Q: The target is a PIG-L family deacetylase: MKKVLVIAPHPDDETLGCGGTLLKHIANEDEVSWLIVTGMHSNLGHTDEQIDRREREIAKVKTMYGFNNVYNLKLPTTNLDTIPMQSIVAQIGTVINQLEPEIMYLPYRGDVHSDHKVVFDAVVSCSKWFRYSSVKKVLAYETLSETDFGINPDNNGFRPNVFSDITPYLEKKLDILNVFQSEMGEFPFPRSNQAVQAQARVRGVAAGCESAEAFMLLKEIL

The starting minibinder is: QNFDELTDEEAEELDDFVTNMLEFQEQNGNAGDEKALDNIEEGIIEMAGKDLPEAKAAFARVEAAR

Backbone model:
Amino acid sequence: MKKVLVIAPHPDDETLGCGGTLLKHIANEDEVSWLIVTGMHSNLGHTDEQIDRREREIAKVKTMYGFNNVYNLKLPTTNLDTIPMQSIVAQIGTVINQLEPEIMYLPYRGDVHSDHKVVFDAVVSCSKWFRYSSVKKVLAYETLSETDFGINPDNNGFRPNVFSDITPYLEKKLDILNVFQSEMGEFPFPRSNQAVQAQARVRGVAAGCESAEAFMLLKEIL
Amino acid sequence: QNFDELTDEEAEELDDFVTNMLEFQEQNGNAGDEKALDNIEEGIIEMAGKDLPEAKAAFARVEAAR
């Protein structure tokens, strides 16, 4: 049994990037916890109905995966850059210390000012990594609509070196993604069933299997 | 770290952090777990230090949950 933490800047990022791999962990009887960094707020223009619906979606997704724990920091979505980095590091670090995960998944940085970059920097650039002695493996996942649409030429491209065969789990990954109905659209929209399937097929070719999810291994301690 | 006075936003964020962490422990079946409460106190120190009134109020909330 391994302790796994997936960090998602927004609900659904974890499923776009590693939904099949998270299901694979659950099938292997690993303990998977979900850290959600941002949430909707009325002062950001979200209605009470949107906020309530998102909470129901998170609860349903927890159940569909079988996640052991969910931590929702509810920091202001799209506005993480207004919060001191030290505060974000402290909050994420407290969750890591409580859970003591062996394996962590975090989003690869998106464009220069996205919530993905802030979360990536908070987790990876912190000089305090040695304080999280339980963590033996750190993987960055891609998100189809964020990783592919970065237009800043100074972004380092996503260069995966770890592939997870998710062939048995692709259908359930899609079912879970469709819980976040407001985030999904019709092909050729990036967050569409066909686009997600196509990405998994392309990563599968690189891995010699029918469907795969791809990661950048950032750190491993054997 | 040396901490000056917290802004109103920073004080609200600290209060929300403590609320969220205590709520997560209840929801996850860890209410009253000493190690988890110690970790919350370490988070308070990282965000606000030990000596500000807001930090002391946050520590008192964690102590009440023990």

A: All structures and outcomes here are predicted by computation; none is measured.

Q: What do the binder substitutions E5D and K50P do?

A: Both sit in loops with no lasting hold on the target. The variant scores about level with the start, which remains the incumbent. Neither new residue engages the target. Binder N20 loses its hydrogen bond to the target's L73 backbone, so that bond alone may matter little.

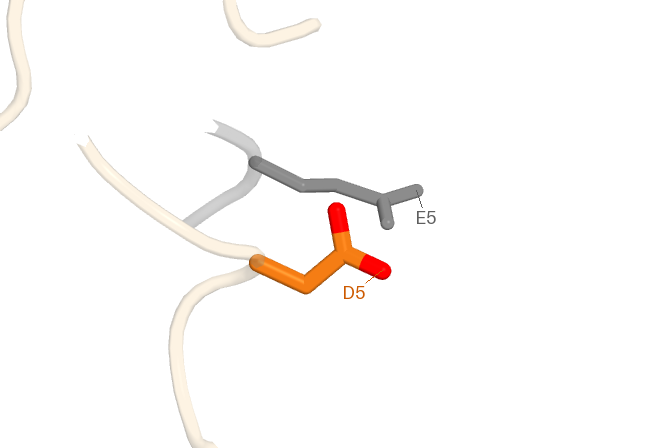
Binder E5D, with no target residue near enough to draw; close-ups show old side chains gray, new ones orange and target residues blue. In every panel, a dashed line is a polar contact in that particular model; the text goes by what most predictions agree on, which may be fewer bonds.

Q: And N20H with K35Q?

A: N20, in helix 1, makes that backbone bond, while K35, in helix 2, forms a salt bridge with target E100. The pair is predicted to be very harmful, and the binder has no reliable placement. Histidine's bulk or the lost positive charge could be responsible.

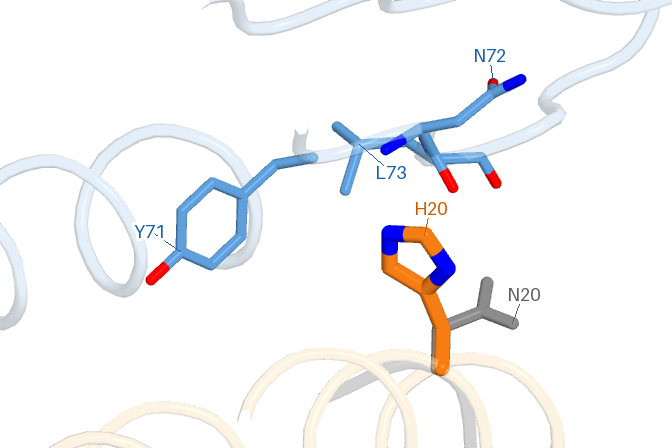
N20H, laid onto the earlier design's pose, beside target Y71, N72 and L73.

Q: What about Q1L and F17I?

A: Q1, in a loop, grazes target Q86; F17, in helix 1, rests against target Q91 and T94. This variant comes out far behind in the prediction, with no dependable docking. Since Q1 is peripheral, the likelier cause is exchanging a broad aromatic ring for a short, branched side chain.

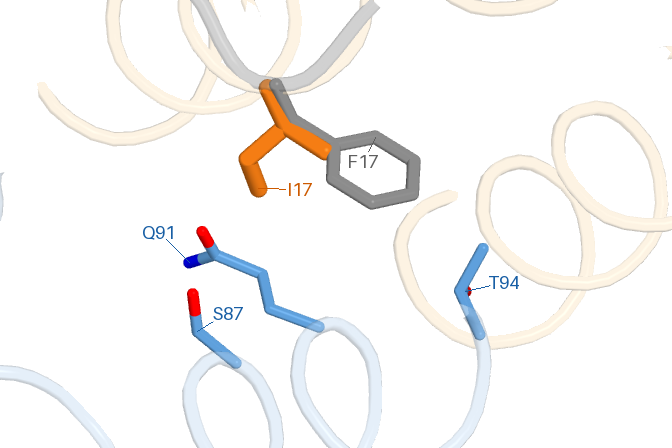
F17I with target S87, Q91 and T94.

Q: How do K35H and G43S fare?

A: K35 pairs with target E100, and G43, also in helix 2, brushes target A90 and T94. The variant is inferior by the score, and its placement is uncertain. Mostly neutral histidine may lose the salt bridge, or serine may crowd a spot where glycine lets the helix approach closely.

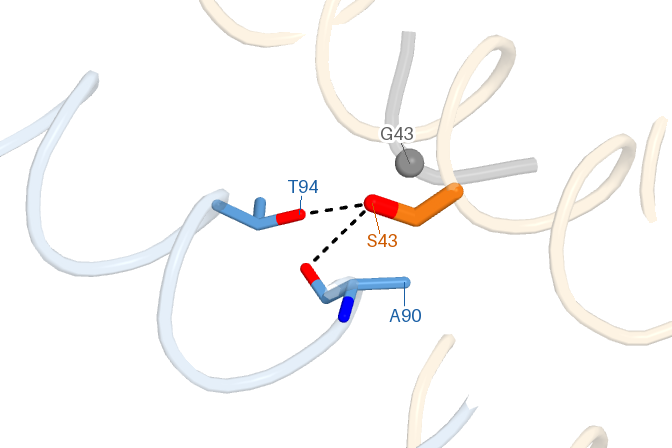
G43S facing target A90 and T94.

Q: Suppose M21W accompanies G43V?

A: M21, in helix 1, lies against target V95, while G43 sits by target A90 and T94. By the model, this variant is less likely to bind. No clear complex emerges. Both substitutions add bulk, so crowding is plausible at either site.

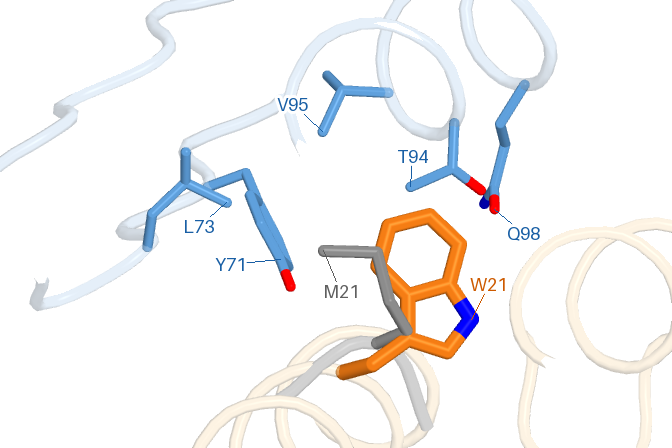
M21W among target Y71, L73, T94, V95 and Q98.

Q: What happens with E13L and N39A?

A: E13, in helix 1, hydrogen-bonds to target S87 and Q91. N39, in helix 2, bonds to the target's N97 backbone and leans on N97 and Q98. The pair is predicted to be helpful and becomes the incumbent.

L13 now meets target I83, A39 only skims target T94, N97 and Q98, and binder M47 leaves target Q91. A nonpolar contact with I83 may be worth more than hydrogen bonds that compete with water, and alanine favors helices, but their shares cannot be separated.

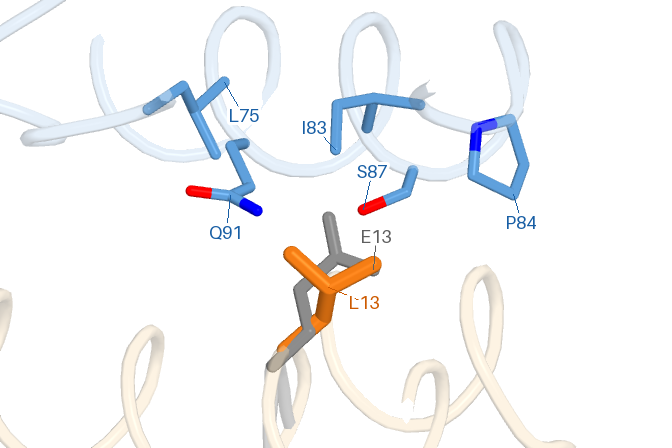
E13L with target L75, I83, P84, S87 and Q91.

Q: On that background, what of F17V and K35L?

A: F17 still covers target Q91 and T94, and K35 both touches and pairs with target E100. The variant scores far below the incumbent and finds no trustworthy position. It gives up an aromatic surface and a complementary charge, and either loss could explain the drop.

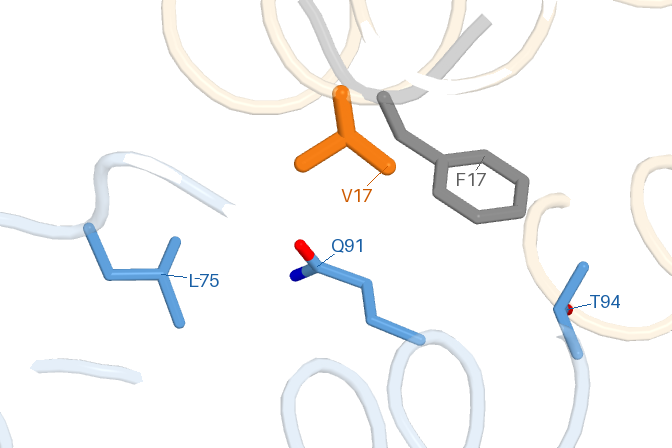
F17V near target L75, Q91 and T94.

Q: And N28I plus A36V?

A: N28, in helix 1, contacts target N69. A36, in helix 2, sits against target Q98 and hydrogen-bonds to it through its own backbone. The variant comes out behind in the prediction.

I28 merely grazes target N69 and Q98, while V36 still touches Q98 without the bond. Binder F17 and N20 gain contacts with target A90 and Y71 respectively, but binder E46 loses its hold on target Q86 and A90. The branched side chains may shift how the helices sit.

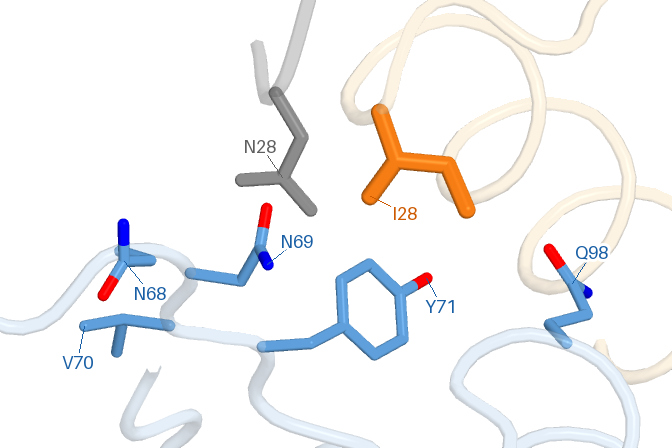
N28I beside target N68, N69, V70, Y71 and Q98.

Q: What if F17I comes with N20L?

A: These replace the ring on target Q91 and T94 and the amide bonded to target L73. The model makes binding much less likely and offers no convincing pose. This echoes the earlier F17 substitutions, although leucine's lack of a polar group at position 20 may contribute.

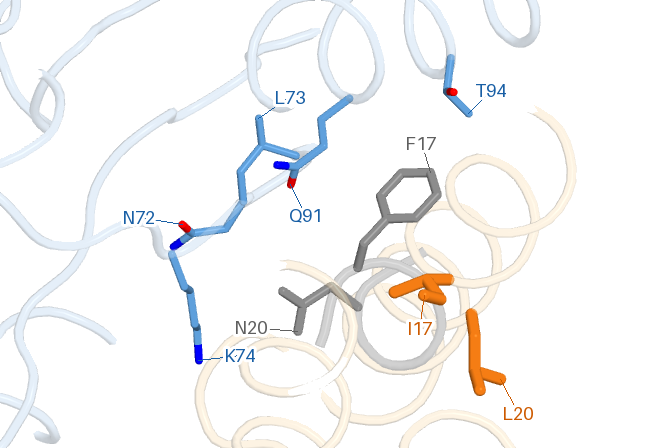
F17I and N20L with target N72, L73, K74, Q91 and T94.

Q: How about F17M and A39Q?

A: F17 spans target Q91 and T94; A39 lightly touches target T94, N97 and Q98. The pair is predicted to be harmful. M17 keeps only target Q91, while Q39 recovers the contacts that N39 makes in the starting design. Methionine may cover too little surface, and the restored hydrogen bond apparently does not compensate.

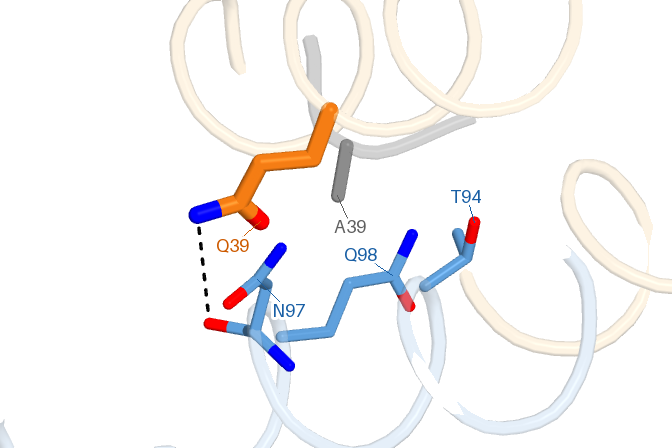
A39Q next to target T94, N97 and Q98.

Q: What follows from M21V and A36L?

A: M21 touches target V95, and A36 holds target Q98. The variant is far inferior by the score, with no settled binding arrangement. Valine may be too short to replace methionine, or leucine too large beside target Q98.

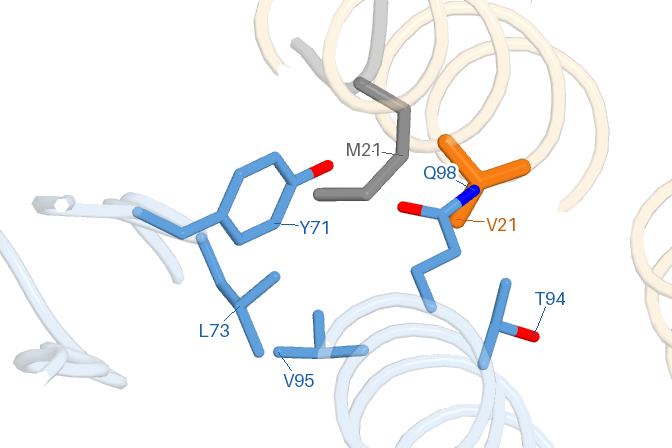
M21V among target Y71, L73, T94, V95 and Q98.

Q: And F24M with E34S?

A: F24, in helix 1, lies on target strand residues Y71 and N72; E34, in helix 2, has no consistent target partner. This variant comes out far ahead in the prediction, and both substitutions join the incumbent.

M24 keeps the same partners, and S34 stays unengaged. New hydrogen bonds link binder N28 to the target's V70 backbone and binder E42 to target N97. A slimmer, flexible side chain at 24 may let the binder settle closer, though an indirect effect of E34S remains possible.

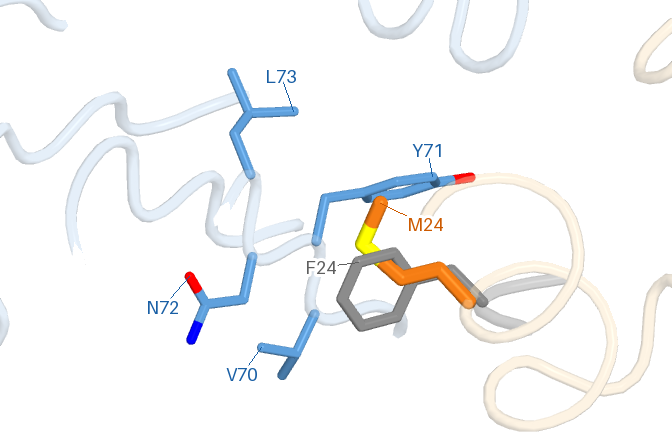
F24M against target V70, Y71, N72 and L73.

Q: Where do N20T and N30L land?

A: N20 bonds to the target's L73 backbone, and N30, in a loop, skims target N69. The variant scores below the incumbent. T20 touches target L73 without the bond, and L30 just reaches target Y71. Since that bond also disappears harmlessly with E5D and K50P, these contacts do not fully explain the result.

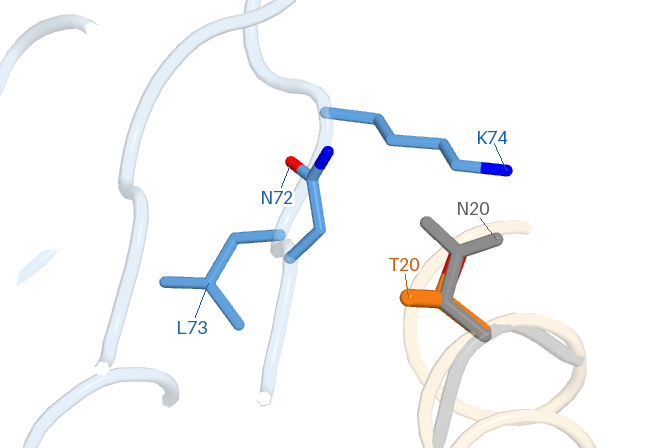
N20T with target N72, L73 and K74.

Q: What about N28R and K35Y?

A: N28 touches target N69 and bonds to the V70 backbone; K35 pairs with target E100. By the model, the variant is less likely to bind.

R28 lies against target N69 and Y71 and bonds to Q98. Y35 touches target Q98 and E100, bonding to E100 and the N97 backbone. These new contacts may be poor replacements for the salt bridge and the bond to the strand.

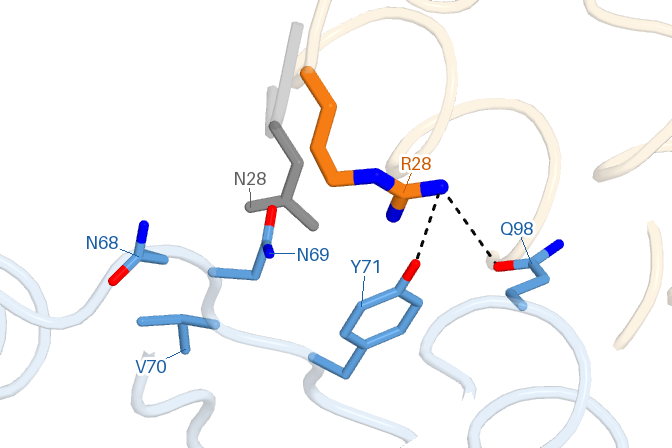
N28R beside target N68, N69, V70, Y71 and Q98.

Q: How do M24T and A36D compare?

A: M24 rests on target Y71 and N72, and A36 on target Q98, with its backbone bond. The variant is superior by the score and becomes the incumbent.

T24 keeps only target Y71, and D36 preserves both interactions with Q98. Binder N20 gains target K74, while binder M21 loses target Y71. A still smaller residue at 24 may suit the strand, but the contacts single out neither substitution.

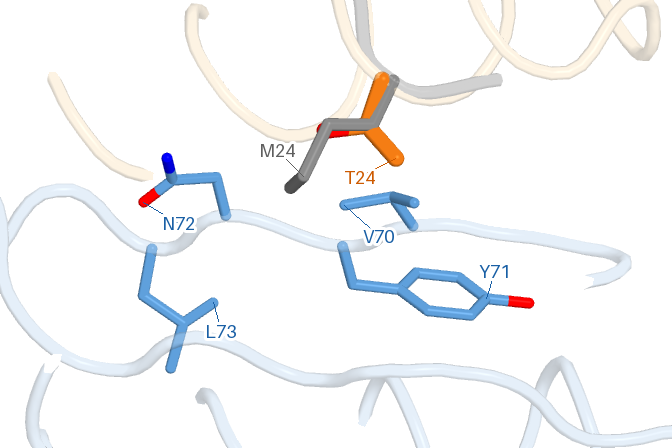
M24T against target V70, Y71, N72 and L73.

Q: And K35I with D36P?

A: K35 now bonds to the target's Q98 backbone as well as pairing with E100, and D36 bonds to target Q98 through its own backbone. The pair is predicted to be strongly harmful.

I35 only brushes target Y71, T94 and V95, and P36 touches Q98 without bonding. Binder M21 loses target V95, and binder A39 and E42 lose target N97. Removing the charge and putting proline into a helix could each displace the binder.

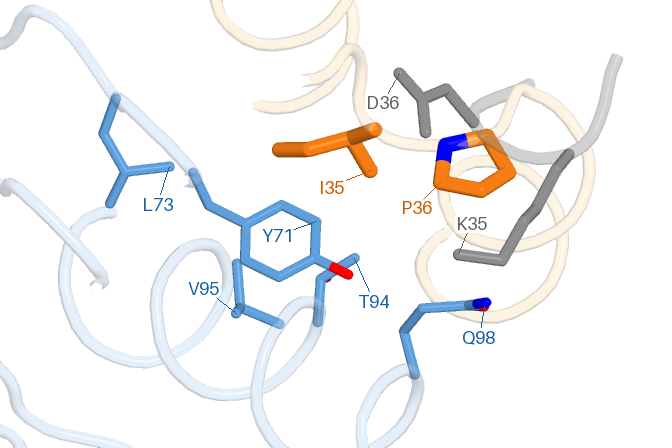
K35I and D36P, with the old binder laid onto the new pose, near target Y71, L73, T94, V95 and Q98.

Q: Which design is best overall?

A: The one carrying E13L, F24T, E34S, A36D and N39A, which scores far above the start and has a confidently predicted interface: QNFDELTDEEAELLDDFVTNMLETQEQNGNAGDSKDLDAIEEGIIEMAGKDLPEAKAAFARVEAAR

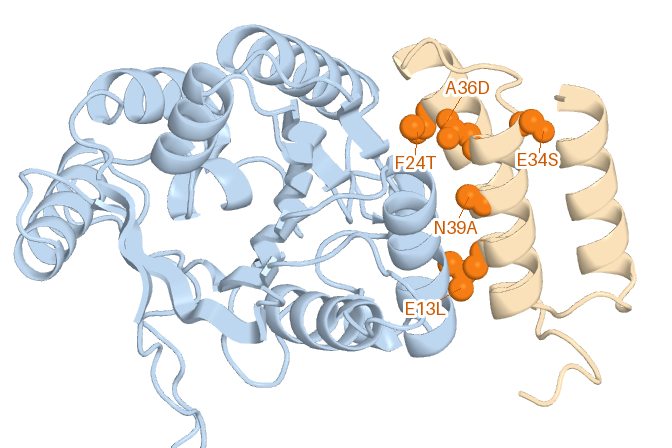
The final complex, with the target pale blue, the binder pale orange and side chains that differ from the start as orange spheres.

Q: What does this target want from a binder?

A: Substitutions come in pairs here, so single-position preferences are inferences. Along helix 1, the predictions favor nonpolar packing: leucine at 13 on target I83, phenylalanine at 17 across Q91 and T94, and methionine at 21 on V95. Beside the target's strand, they favor asparagines at 20 and 28, bonding to the L73 and V70 backbones, with something smaller than phenylalanine at 24 against Y71.

Along helix 2, they favor lysine at 35 for target E100, aspartate or alanine at 36 for Q98, alanine at 39 and glycine at 43. Binder E42 bonds to target N97, binder E46 pairs with target R131, and binder M47 meets target S87 and A90, though no variant tests these positions.

The predictions disfavor losing the ring at 17 or the charge at 35, replacing the asparagines at 20 and 28, resizing 21, enlarging 43, and placing proline or branched nonpolar residues at 36.